Engineer: Which surface of the target does this nanobody cover? The target is a YdhG-like domain-containing protein from Actinomycetes.

Target sequence: MAEKPPDSVDEYLAAFPAEERAVLEEIRQTIRRAAPTAVESISYGMPTFSVQGHSLLYFAGWKHHVAVYAIPTMSPALEKELVNFRKAKDTLNFPLTRPMPYDLIDRLTRAVIDLRGSTQR

Starting nanobody: EVQLVESGGGVVQPGGSLRLSCAASGFTVSDYLMAWYRQAAGIERELIASIFLHGPKDYVDSVKGRFTISRDNSENTMYLQMNSLRAEDTGLYYCARQDELVPGKFYWGQGTLVTVSS

A model of the two together, with the target as the first chain:
């Protein structure tokens, strides 16, 4: 086993079993497509996407779910779709035992970018 | 209920060794990122070692080669083996488990005191 910590998202993902790794990789790619100018890194031991040095969002694999962090309250329509995943004020949990809603993750990522763009003027 | 109980602290001379234990209840140690922090007098708590869900370990430079983090899933316990102890290693040692809902938030133990003095 590797003795050093993950210093990249690639190394983070490599530590997961193949089934979970594939899900996490597709989430990573979904976020990349939605946020092409974001830089990925590791913060708090988890994959982090940042724009101009400010965190956009984080995600992490857990035993039974993937958590996505730094997701503020979205529009009422989008929040209706997120209601069963919202587990804390700014945190969504997506069960690994269910099909991963990549389209929803894409749309929420784009919504967070739009919100940050409007607040960073 | 998540609980973390540290033990194994004590007084030791420079160059000595100690092994700290963190007995966990309410969760399985291998399912979470876990860490050791230390707090010297007048200084904020600092991360010194961590162990990730699937085995990778991280250490701050000042302890690399001297300290080893590990876990024993059968005992549901995390350990910190501290060798070649120095006076600057004196402090209160906390074990911690990452909160899965809030990045950067941890569950903490009560701490165990390590004093390195001649």

Analyst: It covers a patch of loops, helix and strands. CDR2 lies against the target's N-terminal region, CDR3 reaches target Y44, Y69 and T91, and all three CDRs meet at target W62. Numbering is sequential along each chain, with no antibody scheme. Every structure here, and every gain, loss or lack of change, is computed rather than measured.

Engineer: What does P103Y do in the binder's CDR3?

Analyst: The design ranks far lower. Proline rests against target Y44 and Y69, whereas the tyrosine variant cannot be placed reliably. The larger ring may not fit, or the loop may need proline's rigidity. P103 stays.

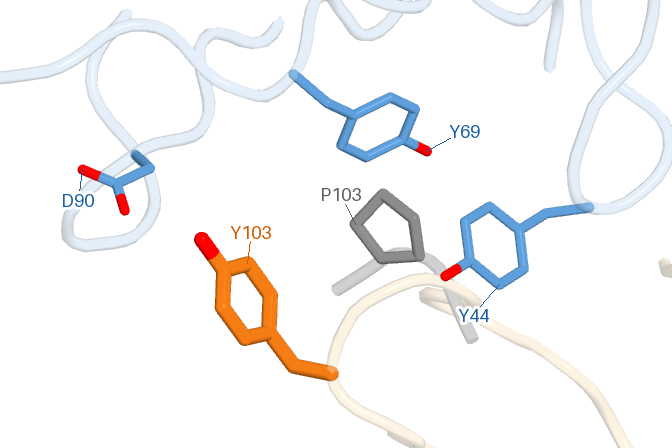
P103Y laid onto the earlier pose, with the old side chain gray, the new one orange, and target Y44, Y69 and D90 blue. These views use one predicted model apiece and draw its polar contacts as dashes; the text counts only contacts that most of the models share.

Engineer: And L53Y, in CDR2?

Analyst: The modelled interaction gets much stronger, making this the best design so far. Leucine touches only target W62. Tyrosine keeps that contact, reaches P17 and K63, and hydrogen-bonds to E20, so a broad ring with a polar tip seems to suit the site. The pose shifts too: binder F52 moves from target P6 to F16, and binder H54 gains a hydrogen bond to the backbone of target A15.

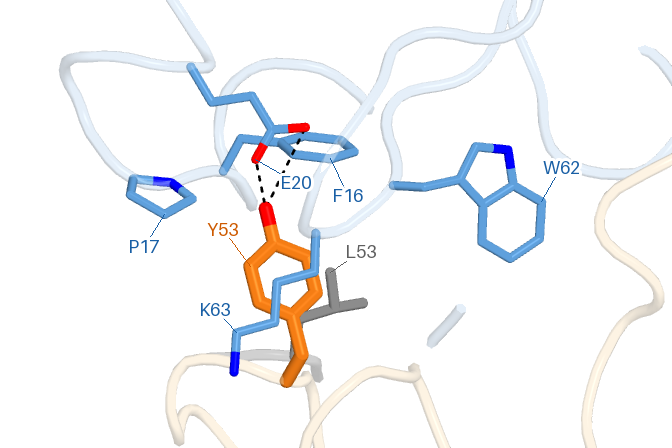
L53Y in the new pose, with target F16, P17, E20, W62 and K63.

Engineer: What about Y53R at the same position?

Analyst: It is predicted to be very damaging. Arginine forms a salt bridge with target E20, bonds to the G61 backbone and still touches W62, but it gives up P17 and K63 as the pose shifts. Pairing charges apparently cannot replace the ring's packing, so tyrosine is kept.

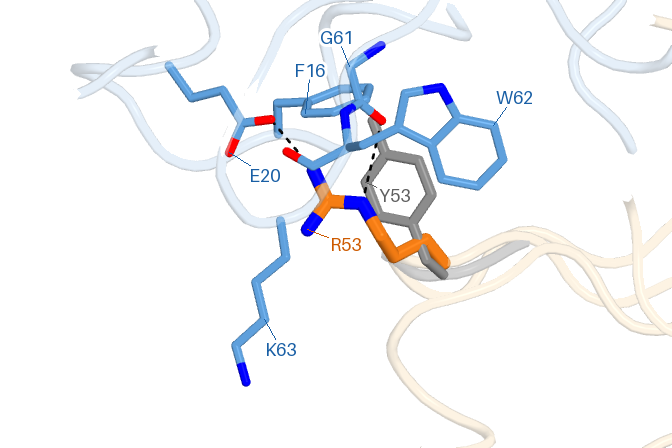
Y53R in the new pose, with target F16, E20, G61, W62 and K63.

Engineer: How does F52W/H54N/D58Y fare, all in CDR2?

Analyst: It ranks lower and is dropped. W52 keeps target F16 but loses A15, while N54 retains the bond to the target's A15 backbone but loses F16. Y58 lies along target E3 and K4, and binder Y53 leaves target P17. Thinner packing around the helix may be the cost, though no single replacement can be blamed.

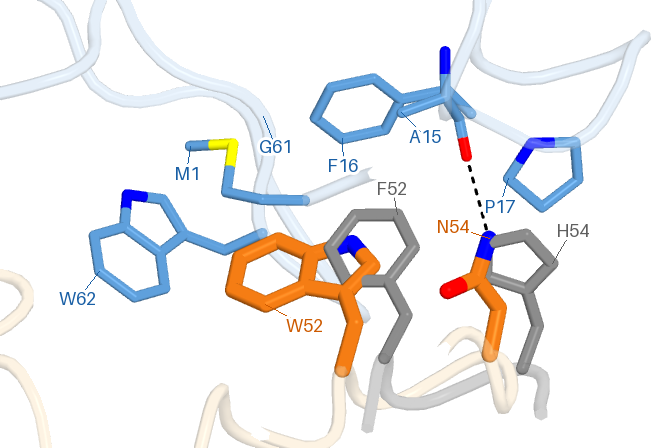
H54N and F52W near target A15, F16, P17 and W62.

Engineer: And L33N/F52W/D58F, spanning CDR1 and CDR2?

Analyst: This ranks higher and becomes the best design so far. N33 touches target W62, where leucine touched M1. W52 now spreads over target P6, Y12, A15 and F16. F58 lines the target from E3 to P6, replacing an aspartate that sat near the like-charged E3, and framework L47 picks up target P5. Wider aromatic packing and less repulsion plausibly help, but the credit belongs to the set.

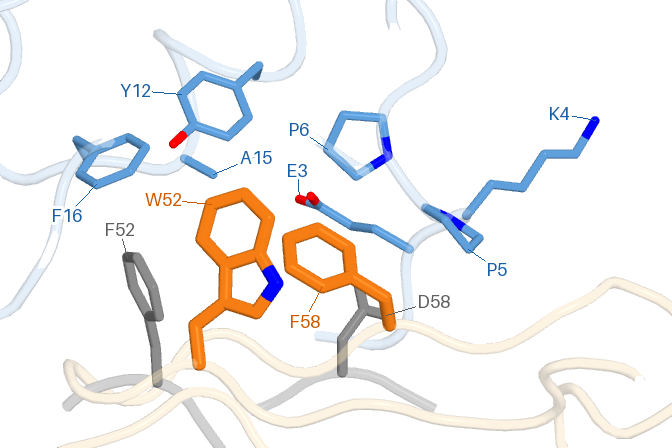
D58F and F52W with target E3 to P6, Y12, A15 and F16.

Engineer: What happens with H54L in CDR2?

Analyst: The modelled interaction gets much weaker, so histidine stays. H54 bonds to the backbone of target A15 and rests on F16 and P17. Leucine touches A15 and F16 but loses P17, and its side chain cannot hydrogen-bond, which probably matters at this polar spot.

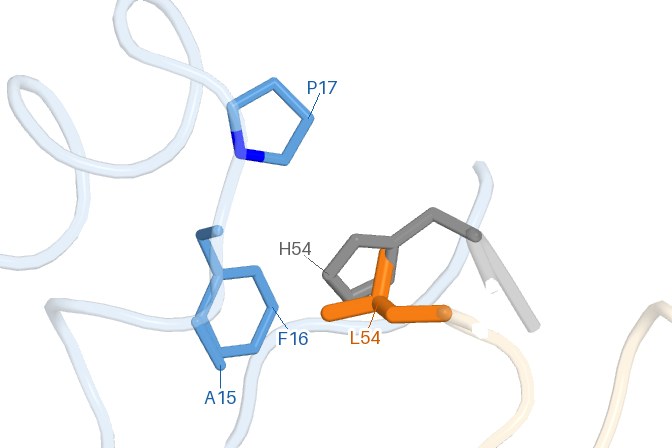
H54L with target A15, F16 and P17.

Engineer: What about W52L/Q98Y/E100A, across CDR2 and CDR3?

Analyst: The design ranks far lower and is set aside. Of tryptophan's target partners, L52 keeps only F16. Y98 loses glutamine's bond to the backbone of target Y44 and merely grazes W62, while A100 preserves glutamate's contacts. The lost packing is a likely cause, but the three effects cannot be separated.

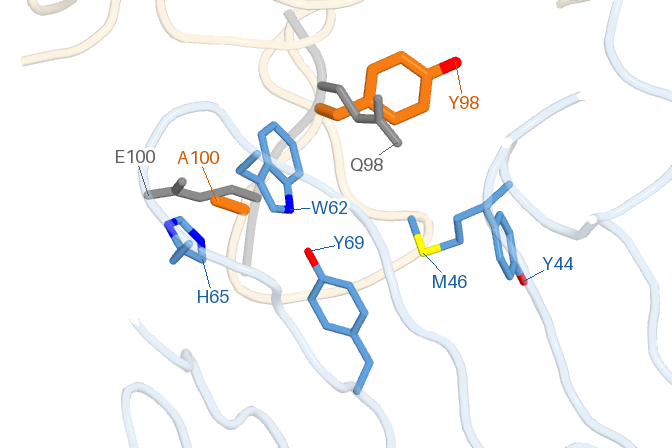
E100A and Q98Y with target Y44, M46, W62, H65 and Y69.

Engineer: And reversing a CDR3 charge with E100K?

Analyst: It is predicted to be tolerated, with no gain, so E100 stays. Either residue leans on target W62 and bonds to target Y69 through its own backbone. Neither contact needs a particular charge, which may explain the tie.

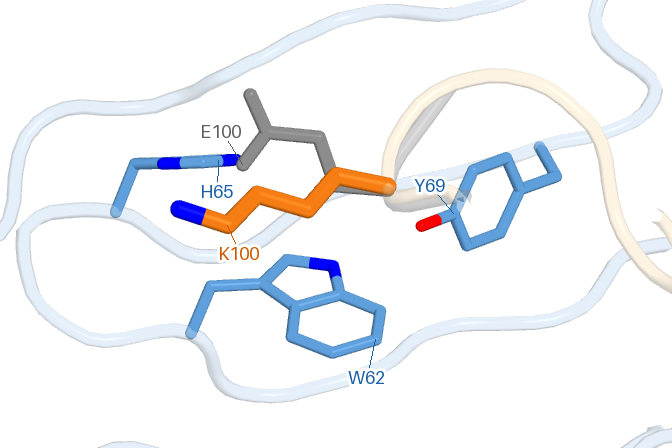
E100K with target W62, H65 and Y69.

Engineer: What does V102I do in the same loop?

Analyst: The ranking hardly moves, and valine remains. Both side chains only brush target Y69, so the extra carbon seems to find little to grip.

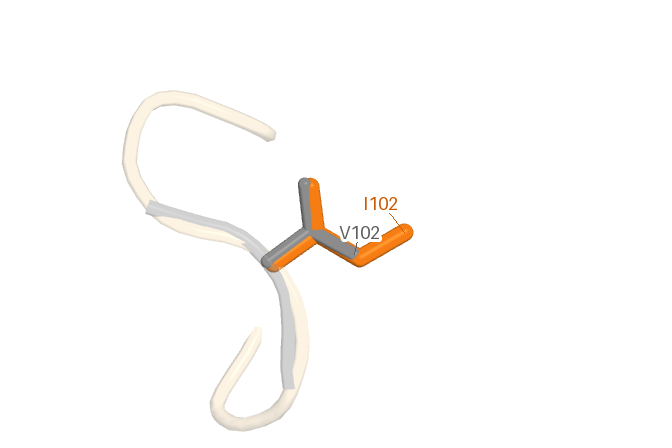
V102I, with no target residue near enough to be drawn.

Engineer: How about Q98E, also in CDR3?

Analyst: It ranks about level, and glutamine is retained. Glutamate still lies against target W62 but lacks the hydrogen bond to the Y44 backbone, suggesting that this bond contributes little.

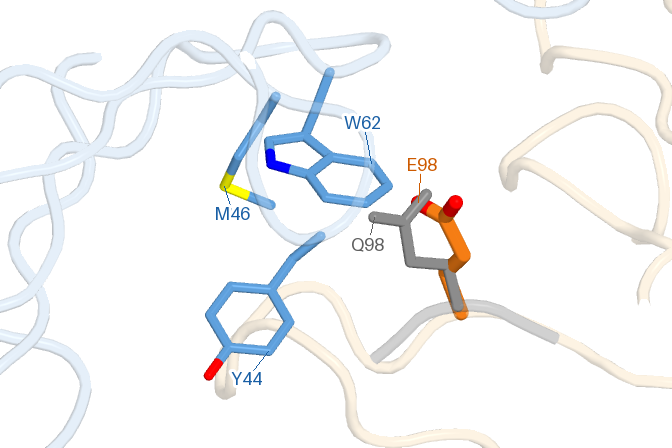
Q98E with target Y44, M46 and W62.

Engineer: And D31E in CDR1?

Analyst: The modelled interaction is essentially unchanged. The longer acid still touches target K63 but loses the salt bridge, which therefore looks dispensable. D31 stays.

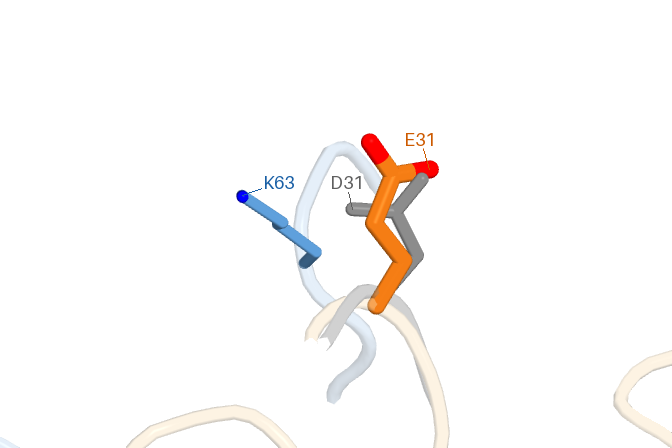
D31E with target K63.

Engineer: What about S30G next door?

Analyst: This replacement is predicted to be neutral and is not adopted. Serine only skims target K63 and glycine has no lasting contact, so there seems to be little to lose.

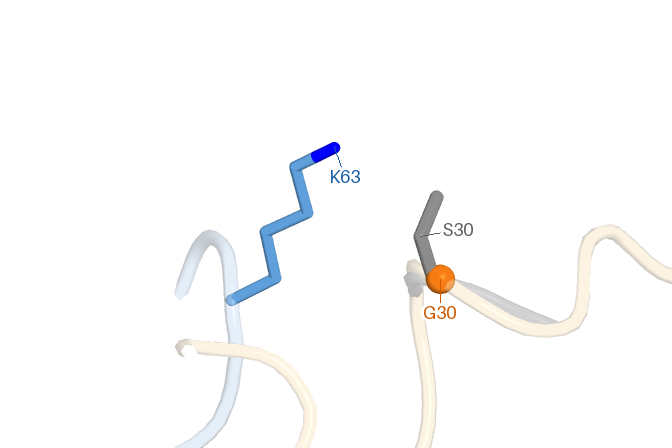
S30G with target K63.

Engineer: How does H54I fare in CDR2?

Analyst: It ranks far lower, so H54 remains. Like leucine, isoleucine touches target A15 and F16 without the hydrogen bond or the P17 contact. Binder Y59 also loses its backbone bond with target E3. Together, the two designs suggest that hydrophobic bulk cannot stand in for histidine's polar ring.

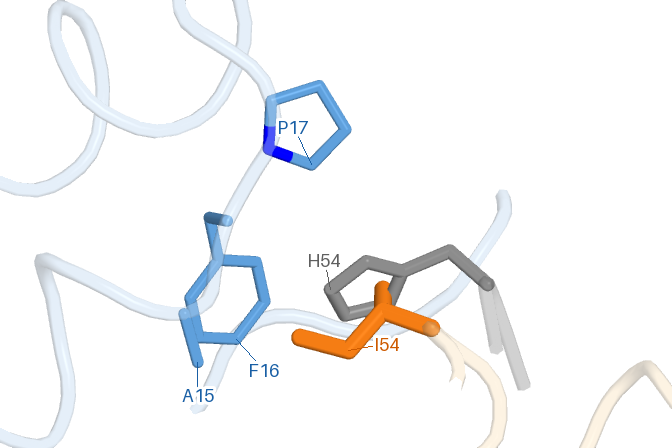
H54I with target A15, F16 and P17.

Engineer: And L101T in CDR3?

Analyst: It is predicted to be advantageous and gives the best design so far. Both residues bond to target T91 through their own backbone, but threonine also nestles against it, perhaps because a short, branched, polar side chain fits better there. Binder E100 gains target H65, while binder Q98 loses its bond to the backbone of target Y44.

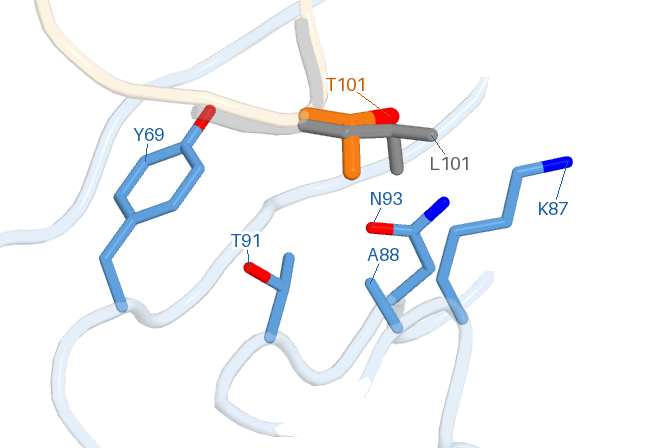
L101T with target Y69, K87, A88, T91 and N93.

Engineer: What does F58G/T101V/P103E do across CDR2 and CDR3?

Analyst: The modelled interaction gets much weaker, and none of it is kept. G58 gives up the ring's contact along target E3 to P6, scarcely reaching E3. V101 keeps the backbone bond to target T91 but not the packing. E103 meets the same target residues as proline, Y44, M46 and Y69, but brings a charge to that largely nonpolar patch. Any of these could contribute.

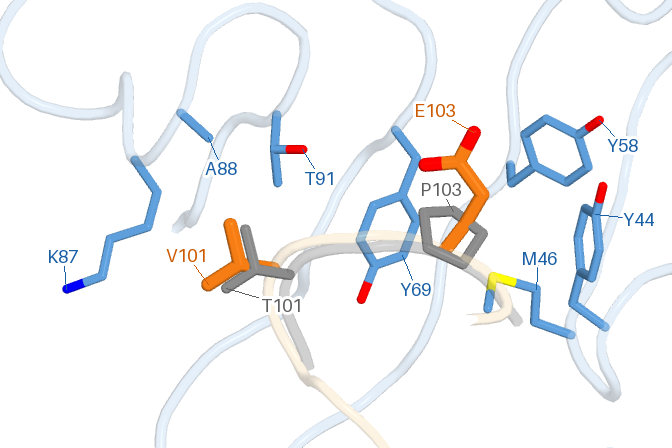
P103E and T101V near target Y44, M46, Y69 and T91.

Engineer: And Y59Q/E100Y/T101Y, in the same two loops?

Analyst: The set is predicted to be very damaging and is dropped. Q59 preserves the contacts with target A2 and E3. Y100 loses target W62, H65 and the bond to Y69. Y101 still bonds to target T91 but rests on A88 instead. Two large rings may displace CDR3, since binder Q98 also leaves target W62 and binder P103 leaves target M46.

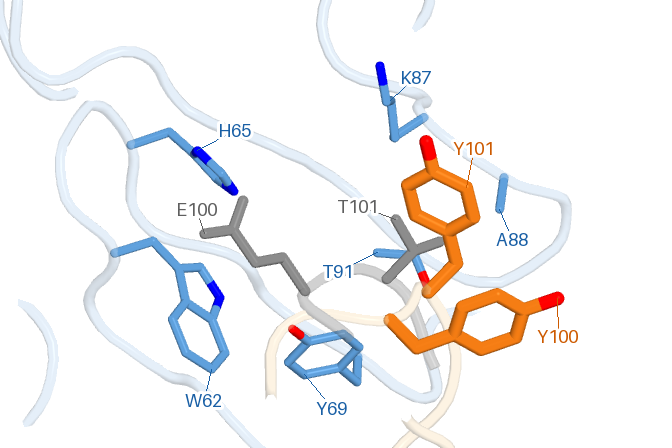
T101Y and E100Y near target W62, H65, Y69, A88 and T91.

Engineer: What about E100D in CDR3?

Analyst: It ranks about the same, so glutamate stays. The shorter acid still touches target W62 and H65 and keeps its backbone bond to Y69, so the extra length seems unnecessary.

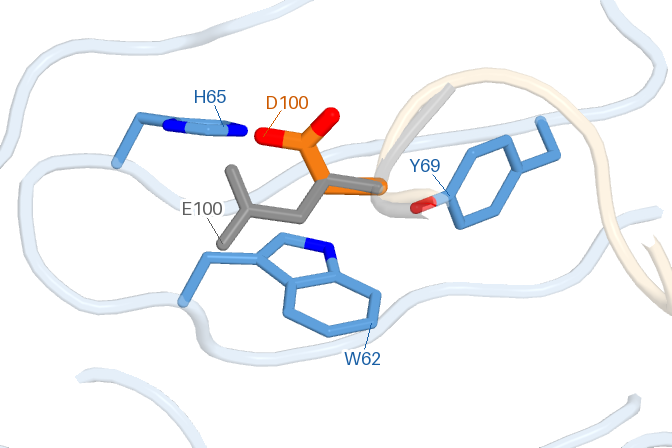
E100D with target W62, H65 and Y69.

Engineer: Which design is best overall?

Analyst: The one carrying L33N/F52W/L53Y/D58F/L101T. It ranks far higher than the start, and its interface is predicted with confidence.

Its sequence: EVQLVESGGGVVQPGGSLRLSCAASGFTVSDYNMAWYRQAAGIERELIASIWYHGPKFYVDSVKGRFTISRDNSENTMYLQMNSLRAEDTGLYYCARQDETVPGKFYWGQGTLVTVSS

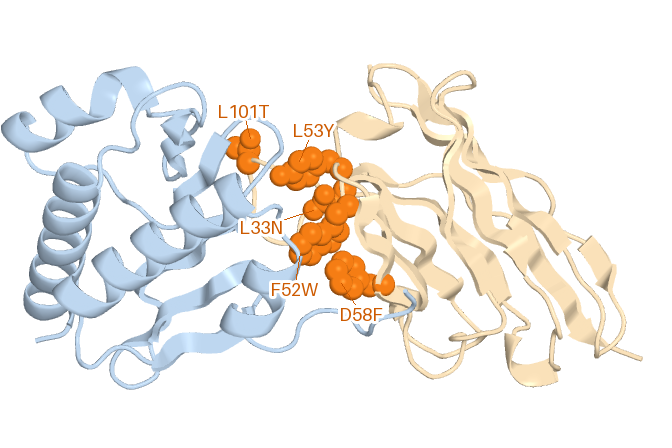
The whole final complex, with the target pale blue, the binder pale orange, and side chains that differ from the start as orange spheres.

Engineer: What does this target want from a binder?

Analyst: The predictions favor an aromatic CDR2. The clearest cases are tyrosine at 53, which spans target W62 and K63 and bonds to E20, and histidine at 54, which bonds to the backbone of target A15. Binder W52 and F58 cover the target's N-terminal loop and helix, though their benefit appears only jointly with N33.

In CDR3 they favor compact residues: threonine at 101 against target T91, proline at 103 on target Y44, M46 and Y69, and a backbone at 100 placed to bond with target Y69. Binder position 100 accepts either charge, and 30, 31, 98 and 102 tolerate the modest replacements tried.

They argue against arginine at 53, leucine or isoleucine at 54, and tyrosine at 103. Less certainly, since the evidence comes from combined replacements, they also disfavor shrinking 52 or 58 and crowding 100 and 101 with large rings.